The target is a DUF7674 domain-containing protein from Dinghuibacter, possibly a single domain of it.

Target sequence: MGFGPEHRMINQYEVAACLKDELPQVSRGLSPLAALDVVANIQELTDYARKMASLMNLKEVRKCMVFAEKMYGKGNKYVRDVIENVFVFSFSTLFLGDRPRRKQLQALIPLSLYSVYVRQITAP

Starting nanobody, numbered sequentially like the target: QVQLVESGGGLVQAGDSLRLSCAASGRDFSRYDMGWFRQALGKEREFVAVIDHERGSTYYTDSVKGRFTISRDNAKNTVYLQMNSLKPEDTAVYYCARLDPPRPRGFRISRLKYYWGQGTQVTVSS

Folding the sequences together gives this model.
Amino acid sequence: MGFGPEHRMINQYEVAACLKDELPQVSRGLSPLAALDVVANIQELTDYARKMASLMNLKEVRKCMVFAEKMYGKGNKYVRDVIENVFVFSFSTLFLGDRPRRKQLQALIPLSLYSVYVRQITAP
Amino acid sequence: QVQLVESGGGLVQAGDSLRLSCAASGRDFSRYDMGWFRQALGKEREFVAVIDHERGSTYYTDSVKGRFTISRDNAKNTVYLQMNSLKPEDTAVYYCARLDPPRPRGFRISRLKYYWGQGTQVTVSS
């Protein structure tokens, strides 16, 4: 049982602050009350990632993936569940276009999130 | 059902301090996160401060960091907001809230639920 900054999990109230710091263009789409609502924050991230993917803006899609990976890897159960069920669950609709474009976008998915996605699509 | 009653608002001068209190009714106060929010005229209600129930960790919006302090007293079912170095832009109705955590169920996750008090007016004149 480890305690300290290196072992502390990110909770729901810290996600919004992280988002504002790392992707302010996403955070600006949220109402001030929604700032504490982790579902709203991750939905806005998901919508932004979808928009950037449709424009083939790979740099911005990568930023979204890295952010989601960080929240998933460091998050408590609530944060991890939201990443799985809002952001990762959206992967089937995130990528549009022909097969080469989809391959470029899919290559941006971090392994930890890809594993979640595979589990979602292969569940009985 | 929870009822929240704020008190301690008023008219003060810039630079003054003010302490808000929020008395909560109902059971299990110590098991819930509590927060303060504010709504200025013509603006949307915004987050000010939250205190978690597990460790008492506190979180603040940027504009109040270093000036405001949220605290709780579980024996009195009360949450406080100490507001120092008040500025005219702090003028708002301040609301206490109980925050019920979202509960994930498979691929569906409910939104954060708020239970609001009636609010107390804080007016800071220059």

All structures and binding effects described here were computed rather than measured.

The first step paired Y59R in CDR2 with L112N in CDR3, and predicted binding was weaker. Tyr59 had hydrogen-bonded to the target's Asn11 and lain against its Tyr13 and Glu14, while Leu112 had rested on target Leu36 and Asp37. The variant could not be placed reliably on the target. Losing either nonpolar surface might have been responsible, and the starting design remained the baseline.

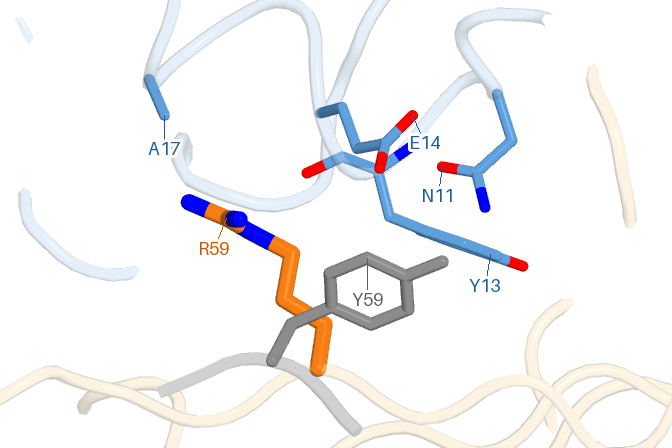
Y59R near target Asn11, Tyr13 and Glu14, with the old side chain gray, the new one orange and target residues blue. Here and below, any dashes link polar atoms that lie close in one sampled model; some don't hold up in repeat predictions, and the text doesn't count them.

F107Y, in CDR3, left predicted binding about the same. Both rings leaned on the target's Phe89, and the added hydroxyl found no hydrogen-bonding partner. The baseline kept phenylalanine.

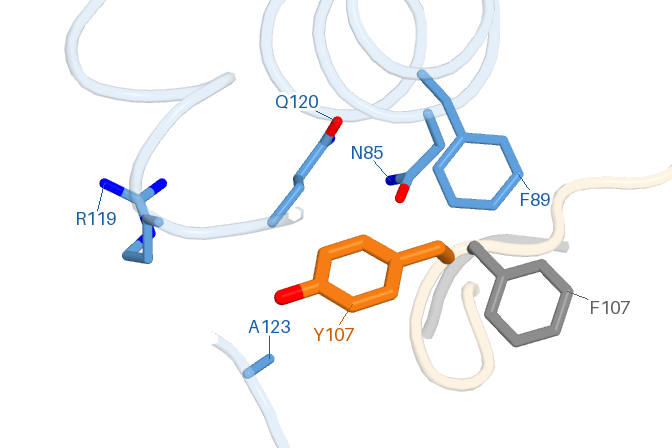
F107Y with target Asn85, Phe89 and Gln120.

The CDR1 replacement D33M was expected to hurt badly and was dropped. The binder's Asp33 had both touched and hydrogen-bonded to target Tyr13. With methionine, no dependable binding arrangement emerged, suggesting that this site needed the short, polar carboxylate.

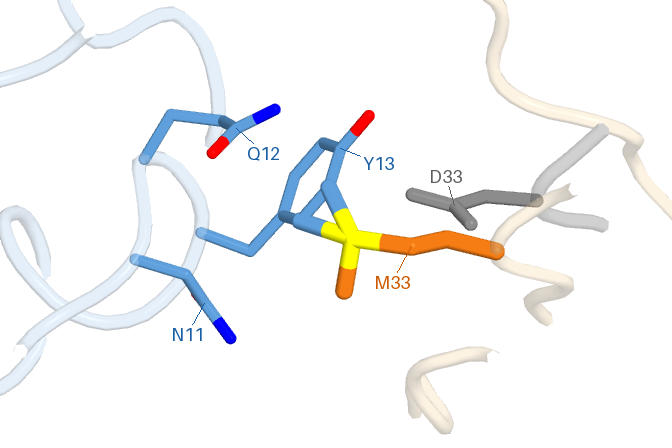
D33M beside target Asn11, Gln12 and Tyr13.

With P104R in CDR3, predicted binding became stronger, and the variant became the baseline. Proline had made no lasting contact, and arginine only grazed the target's Asp81 and Asn85. A positive charge near Asp81 or a freer loop backbone may have helped, but such faint contacts did not settle the reason.

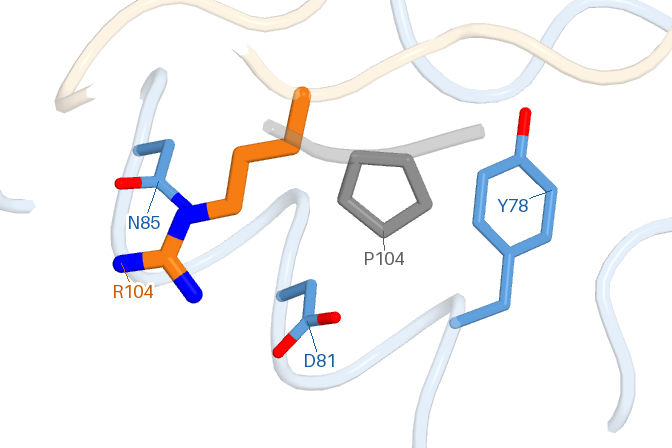
P104R near target Tyr78, Asp81 and Asn85.

Two CDR3 replacements, P101L and I109M, together strengthened predicted binding, and both were carried forward. Where Pro101 had lacked a regular partner, leucine reached the target's Gln12 and Tyr78. Ile109 had touched target Val39 and Asn85, whereas the more flexible methionine lay along Asp81, Val82, Asn85 and Val86. The binder's Asp33 and Asp52 also gained hydrogen bonds to target Gln12 and Asn11, respectively. Fuller nonpolar packing was a plausible cause, though neither replacement could be credited alone.

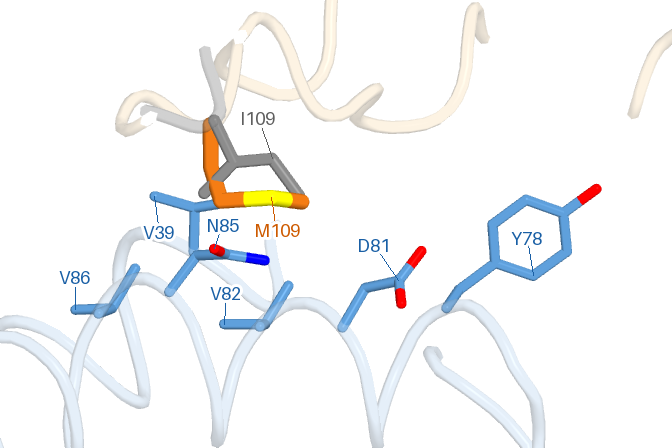
I109M among target Val39, Asp81, Val82, Asn85 and Val86.

Next came L112Q with Y114F, both in CDR3, a combination expected to hurt. Gln112 stayed against target Asp37 and hydrogen-bonded to it through the backbone, but lost leucine's contact with Leu36. Phe114 rested on target Leu33, without the hydrogen bond that tyrosine had made to that residue's backbone. Either loss could have mattered, and the baseline stood.

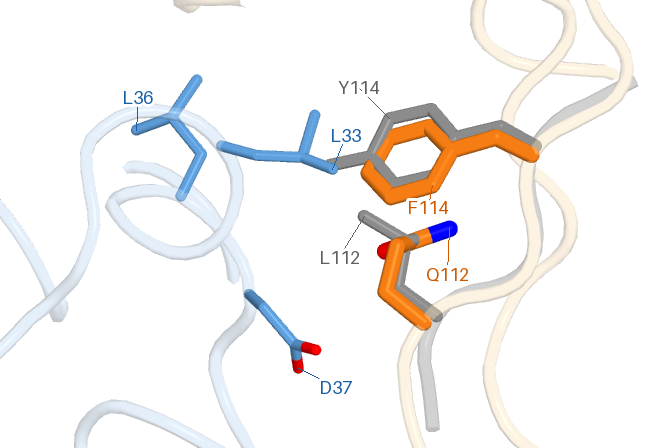
L112Q and Y114F with target Leu33, Leu36 and Asp37.

Predicted binding also weakened when F107N accompanied L112Q, so neither was kept. Asn107 still touched the target's Phe89, though with less surface to offer than an aromatic ring. Gln112 again missed target Leu36, and the binder's Asp52 lost its bond to target Asn11. Two setbacks sharing L112Q cast suspicion on it without isolating it.

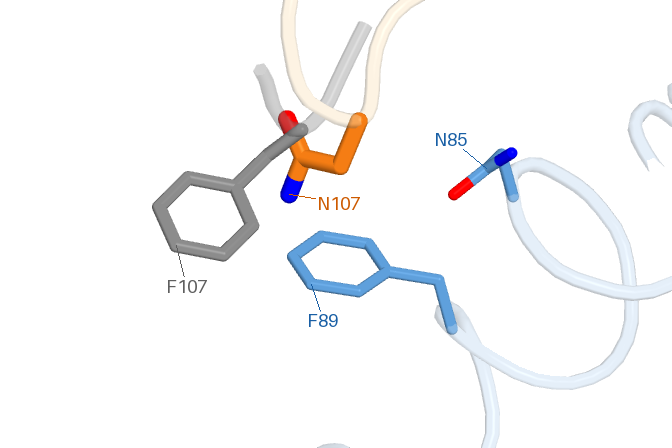
F107N next to target Asn85 and Phe89.

L99Y and L112R, both in CDR3, gave weaker predicted binding and were set aside. Tyr99 preserved leucine's contact with target Tyr13 and added a hydrogen bond to Asp37. Arg112 formed a salt bridge with that same aspartate, but the binder's Arg111 lost its own. Target Leu36 also lost contact with both position 112 and framework Phe37. The new polar interactions apparently did not repay the ones they displaced.

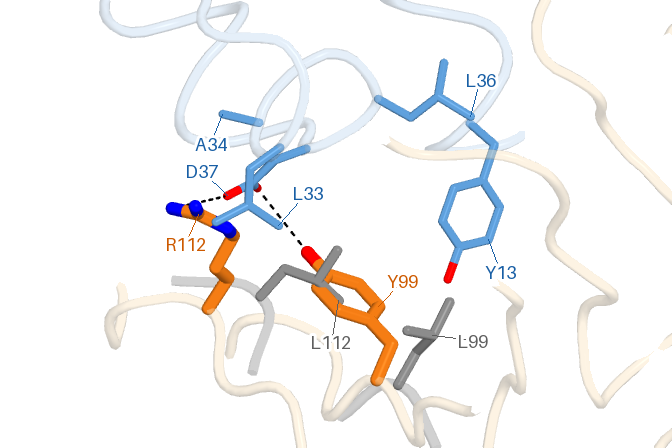
L112R and L99Y with target Tyr13, Leu36 and Asp37.

R55E reversed a charge in CDR2 with essentially no effect on predicted binding. Neither side chain engaged the target consistently, and the baseline was unchanged.

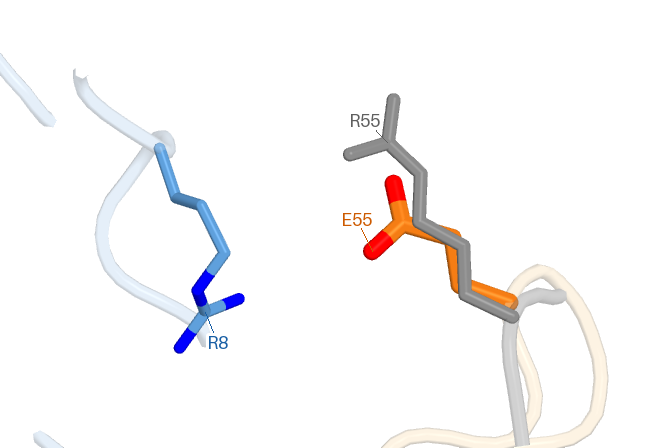
R55E near target Arg8.

The CDR3 pair L101I and Y114Q made predicted binding much weaker and was discarded. Ile101 kept leucine's partners, target Gln12 and Tyr78. Gln114 merely brushed target Leu33, lacking both tyrosine's ring and its hydrogen bond to the backbone there. The binder's Asp52 and Pro102 also lost their respective contacts with target Asn11 and Val39. The missing ring was a reasonable suspect, although isoleucine's different branching could have contributed.

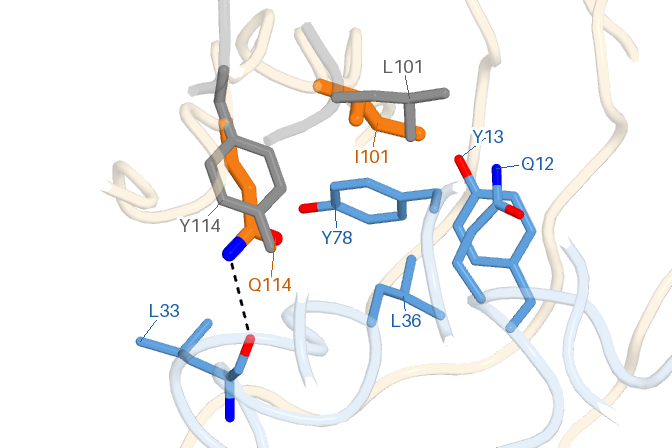
L101I and Y114Q with target Gln12, Leu33 and Tyr78.

Combining D52Q in CDR2 with L112W was expected to hurt severely, and the baseline held. Gln52 retained the hydrogen bond to target Asn11, Trp112 retained contact with Leu36 and Asp37, and both additionally reached Tyr13. However, the binder's Asp33 and Tyr114 lost their hydrogen bonds to target Gln12 and Leu33, and its Phe37 came away from Leu36. The larger side chains may have pushed their neighbors out of position.

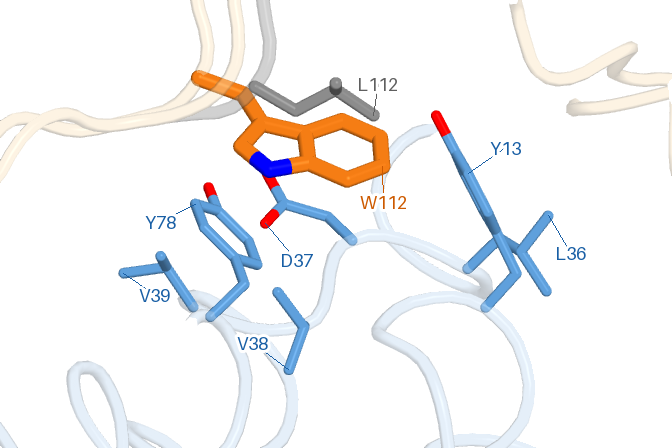
L112W with target Tyr13, Leu36 and Asp37.

R55E returned alongside R105I in CDR3, and the stronger predicted binding made this the new baseline. Neither position held a persistent target contact before or after. Instead, the binder's Glu54 gained a salt bridge to target Lys77 and a hydrogen bond to Tyr78. Its Met109 picked up target Val39 and left Asp81, while its Phe107 left Phe89. Because R55E alone had been neutral, the benefit probably came from R105I or the combination, perhaps through loop shape or reduced positive charge.

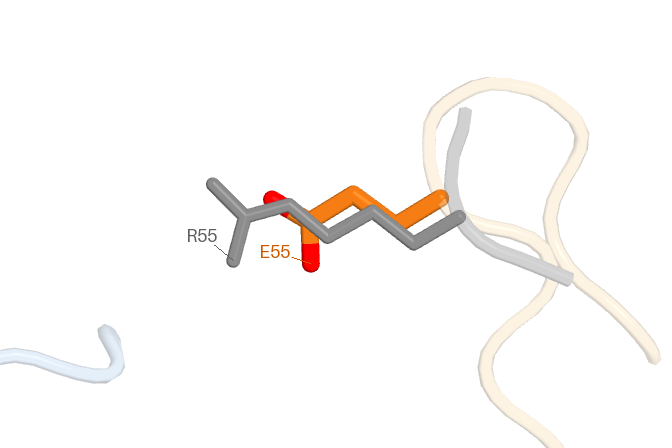
R55E, with no target residue close enough to be drawn.

D33R weakened predicted binding sharply and was rejected. By then the binder's Asp33 was hydrogen-bonding to both Gln12 and Tyr13 of the target. Arginine, like methionine, yielded no trustworthy model of the complex. Both are longer than aspartate and lack its hydrogen-bond-accepting oxygens, so size or chemistry could explain the pattern.

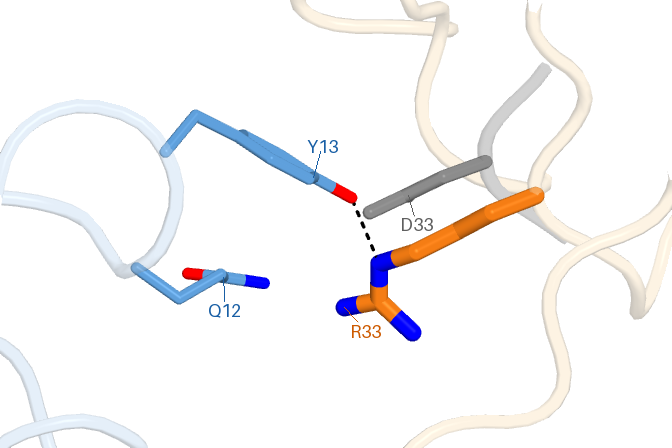
D33R beside target Gln12 and Tyr13.

On its own, L112S was expected to hurt greatly, and leucine stayed. Serine hydrogen-bonded to target Asp37 but gave up leucine's packing against that residue and Leu36. The binder's Phe37 also lost Leu36, and its Glu54 lost target Lys77 and Tyr78. This isolated replacement gave the clearest evidence that position 112 needed nonpolar bulk, for which a hydrogen bond was a poor substitute.

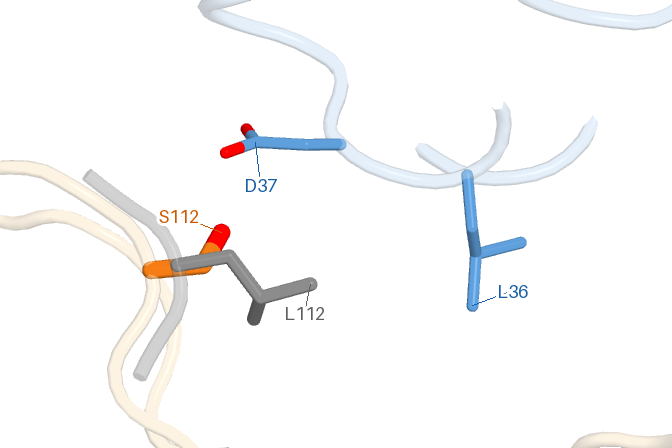
L112S with target Leu36 and Asp37.

Predicted binding was far weaker with L101F, which was not retained. Phenylalanine kept leucine's contacts with target Gln12 and Tyr78 and added Tyr13. Yet CDR2 lost the bond from Asp52 to target Asn11 and both links from Glu54 to target Lys77 and Tyr78. The ring may have fitted this space poorly, disturbing the adjacent loop.

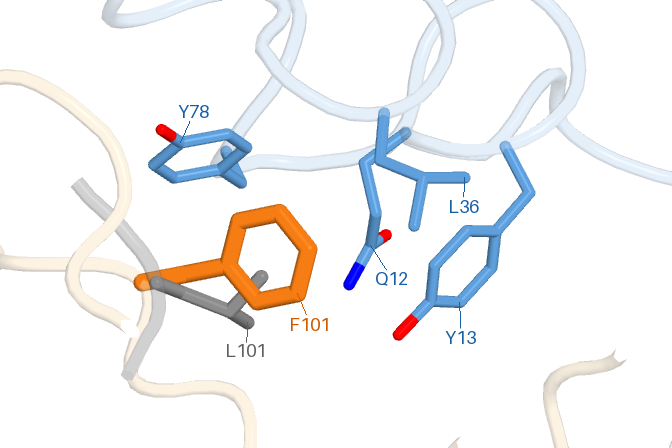
L101F among target Gln12, Tyr13 and Tyr78.

R104N and R111K, both in CDR3, caused a large drop in predicted binding, leaving the baseline in place. Position 104 only skimmed the target with either residue. Arg111, however, had formed a salt bridge with target Asp37 and lain across Val39 and Ala40, and lysine maintained none of this despite its matching charge. The binder's Glu54 links disappeared too. Arginine's broad, flat guanidinium group probably mattered at 111, although R104N could have shared the blame.

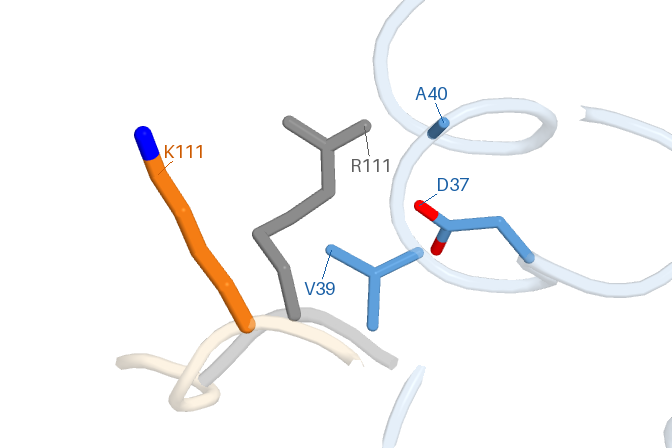
R111K near target Asp37, Val39 and Ala40.

Y114F alone was expected to help, and it entered the baseline. Tyrosine had touched target Leu33 and hydrogen-bonded to its backbone. Phenylalanine gave up that bond but lay against both Leu33 and Leu36, suggesting that a purely nonpolar ring suited these leucines better. This also pointed to L112Q as the likelier liability in their earlier pairing, though the baseline had since changed.

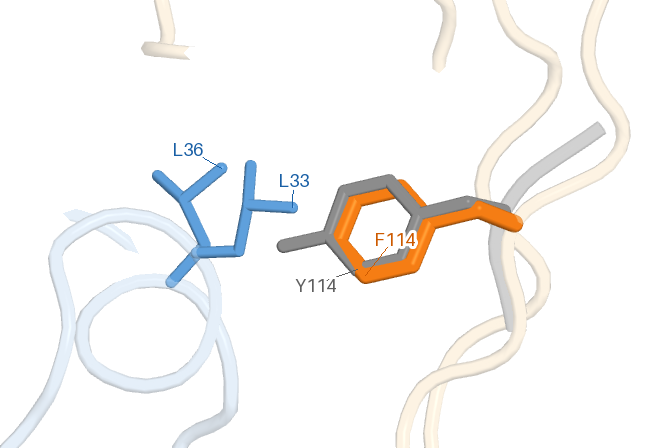
Y114F against target Leu33 and Leu36.

That variant was the best overall, carrying R55E, P101L, P104R, R105I, I109M and Y114F. Its interface was modelled with confidence, and its predicted binding was much stronger than the starting design's.

Final sequence: QVQLVESGGGLVQAGDSLRLSCAASGRDFSRYDMGWFRQALGKEREFVAVIDHEEGSTYYTDSVKGRFTISRDNAKNTVYLQMNSLKPEDTAVYYCARLDLPRRIGFRMSRLKFYWGQGTQVTVSS

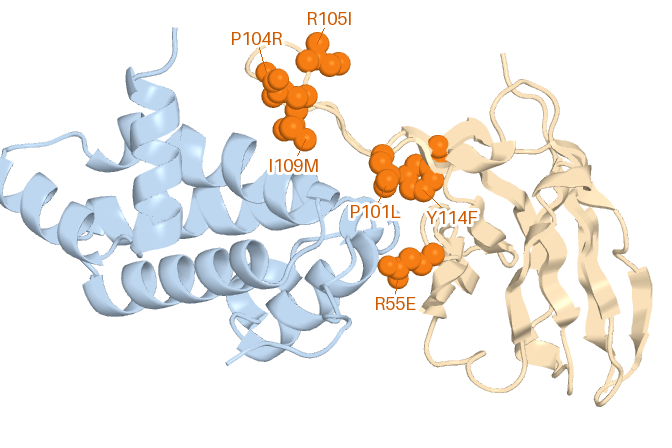
The final complex, with the target pale blue, the binder pale orange and side chains that differ from the start shown as orange spheres.

Taken together, the predictions favored a nonpolar cover over the target's Leu33 and Leu36, supplied by the binder's Leu112 and Phe114 with framework Phe37, Phe47 and Trp116. Beside it, they favored Arg111 to pair with target Asp37, and Met109, introduced together with Leu101, against the target's Val39, Asn85 and Val86.

Around target Asn11, Gln12 and Tyr13, the preferred binder offered short hydrogen-bonding aspartates at 33 and 52, with packing from Val50, Tyr59 and Leu99. Target Tyr78 was met by the binder's Leu101, His53 and Glu54, the last also pairing with target Lys77. Arginine was favored over proline at binder position 104, while 55 and 107 tolerated some variation.

The predictions argued most clearly against long side chains at binder position 33, phenylalanine at 101 and serine at 112. On evidence from paired replacements, they also discouraged other polar or oversized residues at 112, lysine at 111 and loss of the ring at 114. Well-fitting nonpolar side chains that left neighboring polar contacts intact generally fared better than extra bulk or new hydrogen bonds gained at their expense.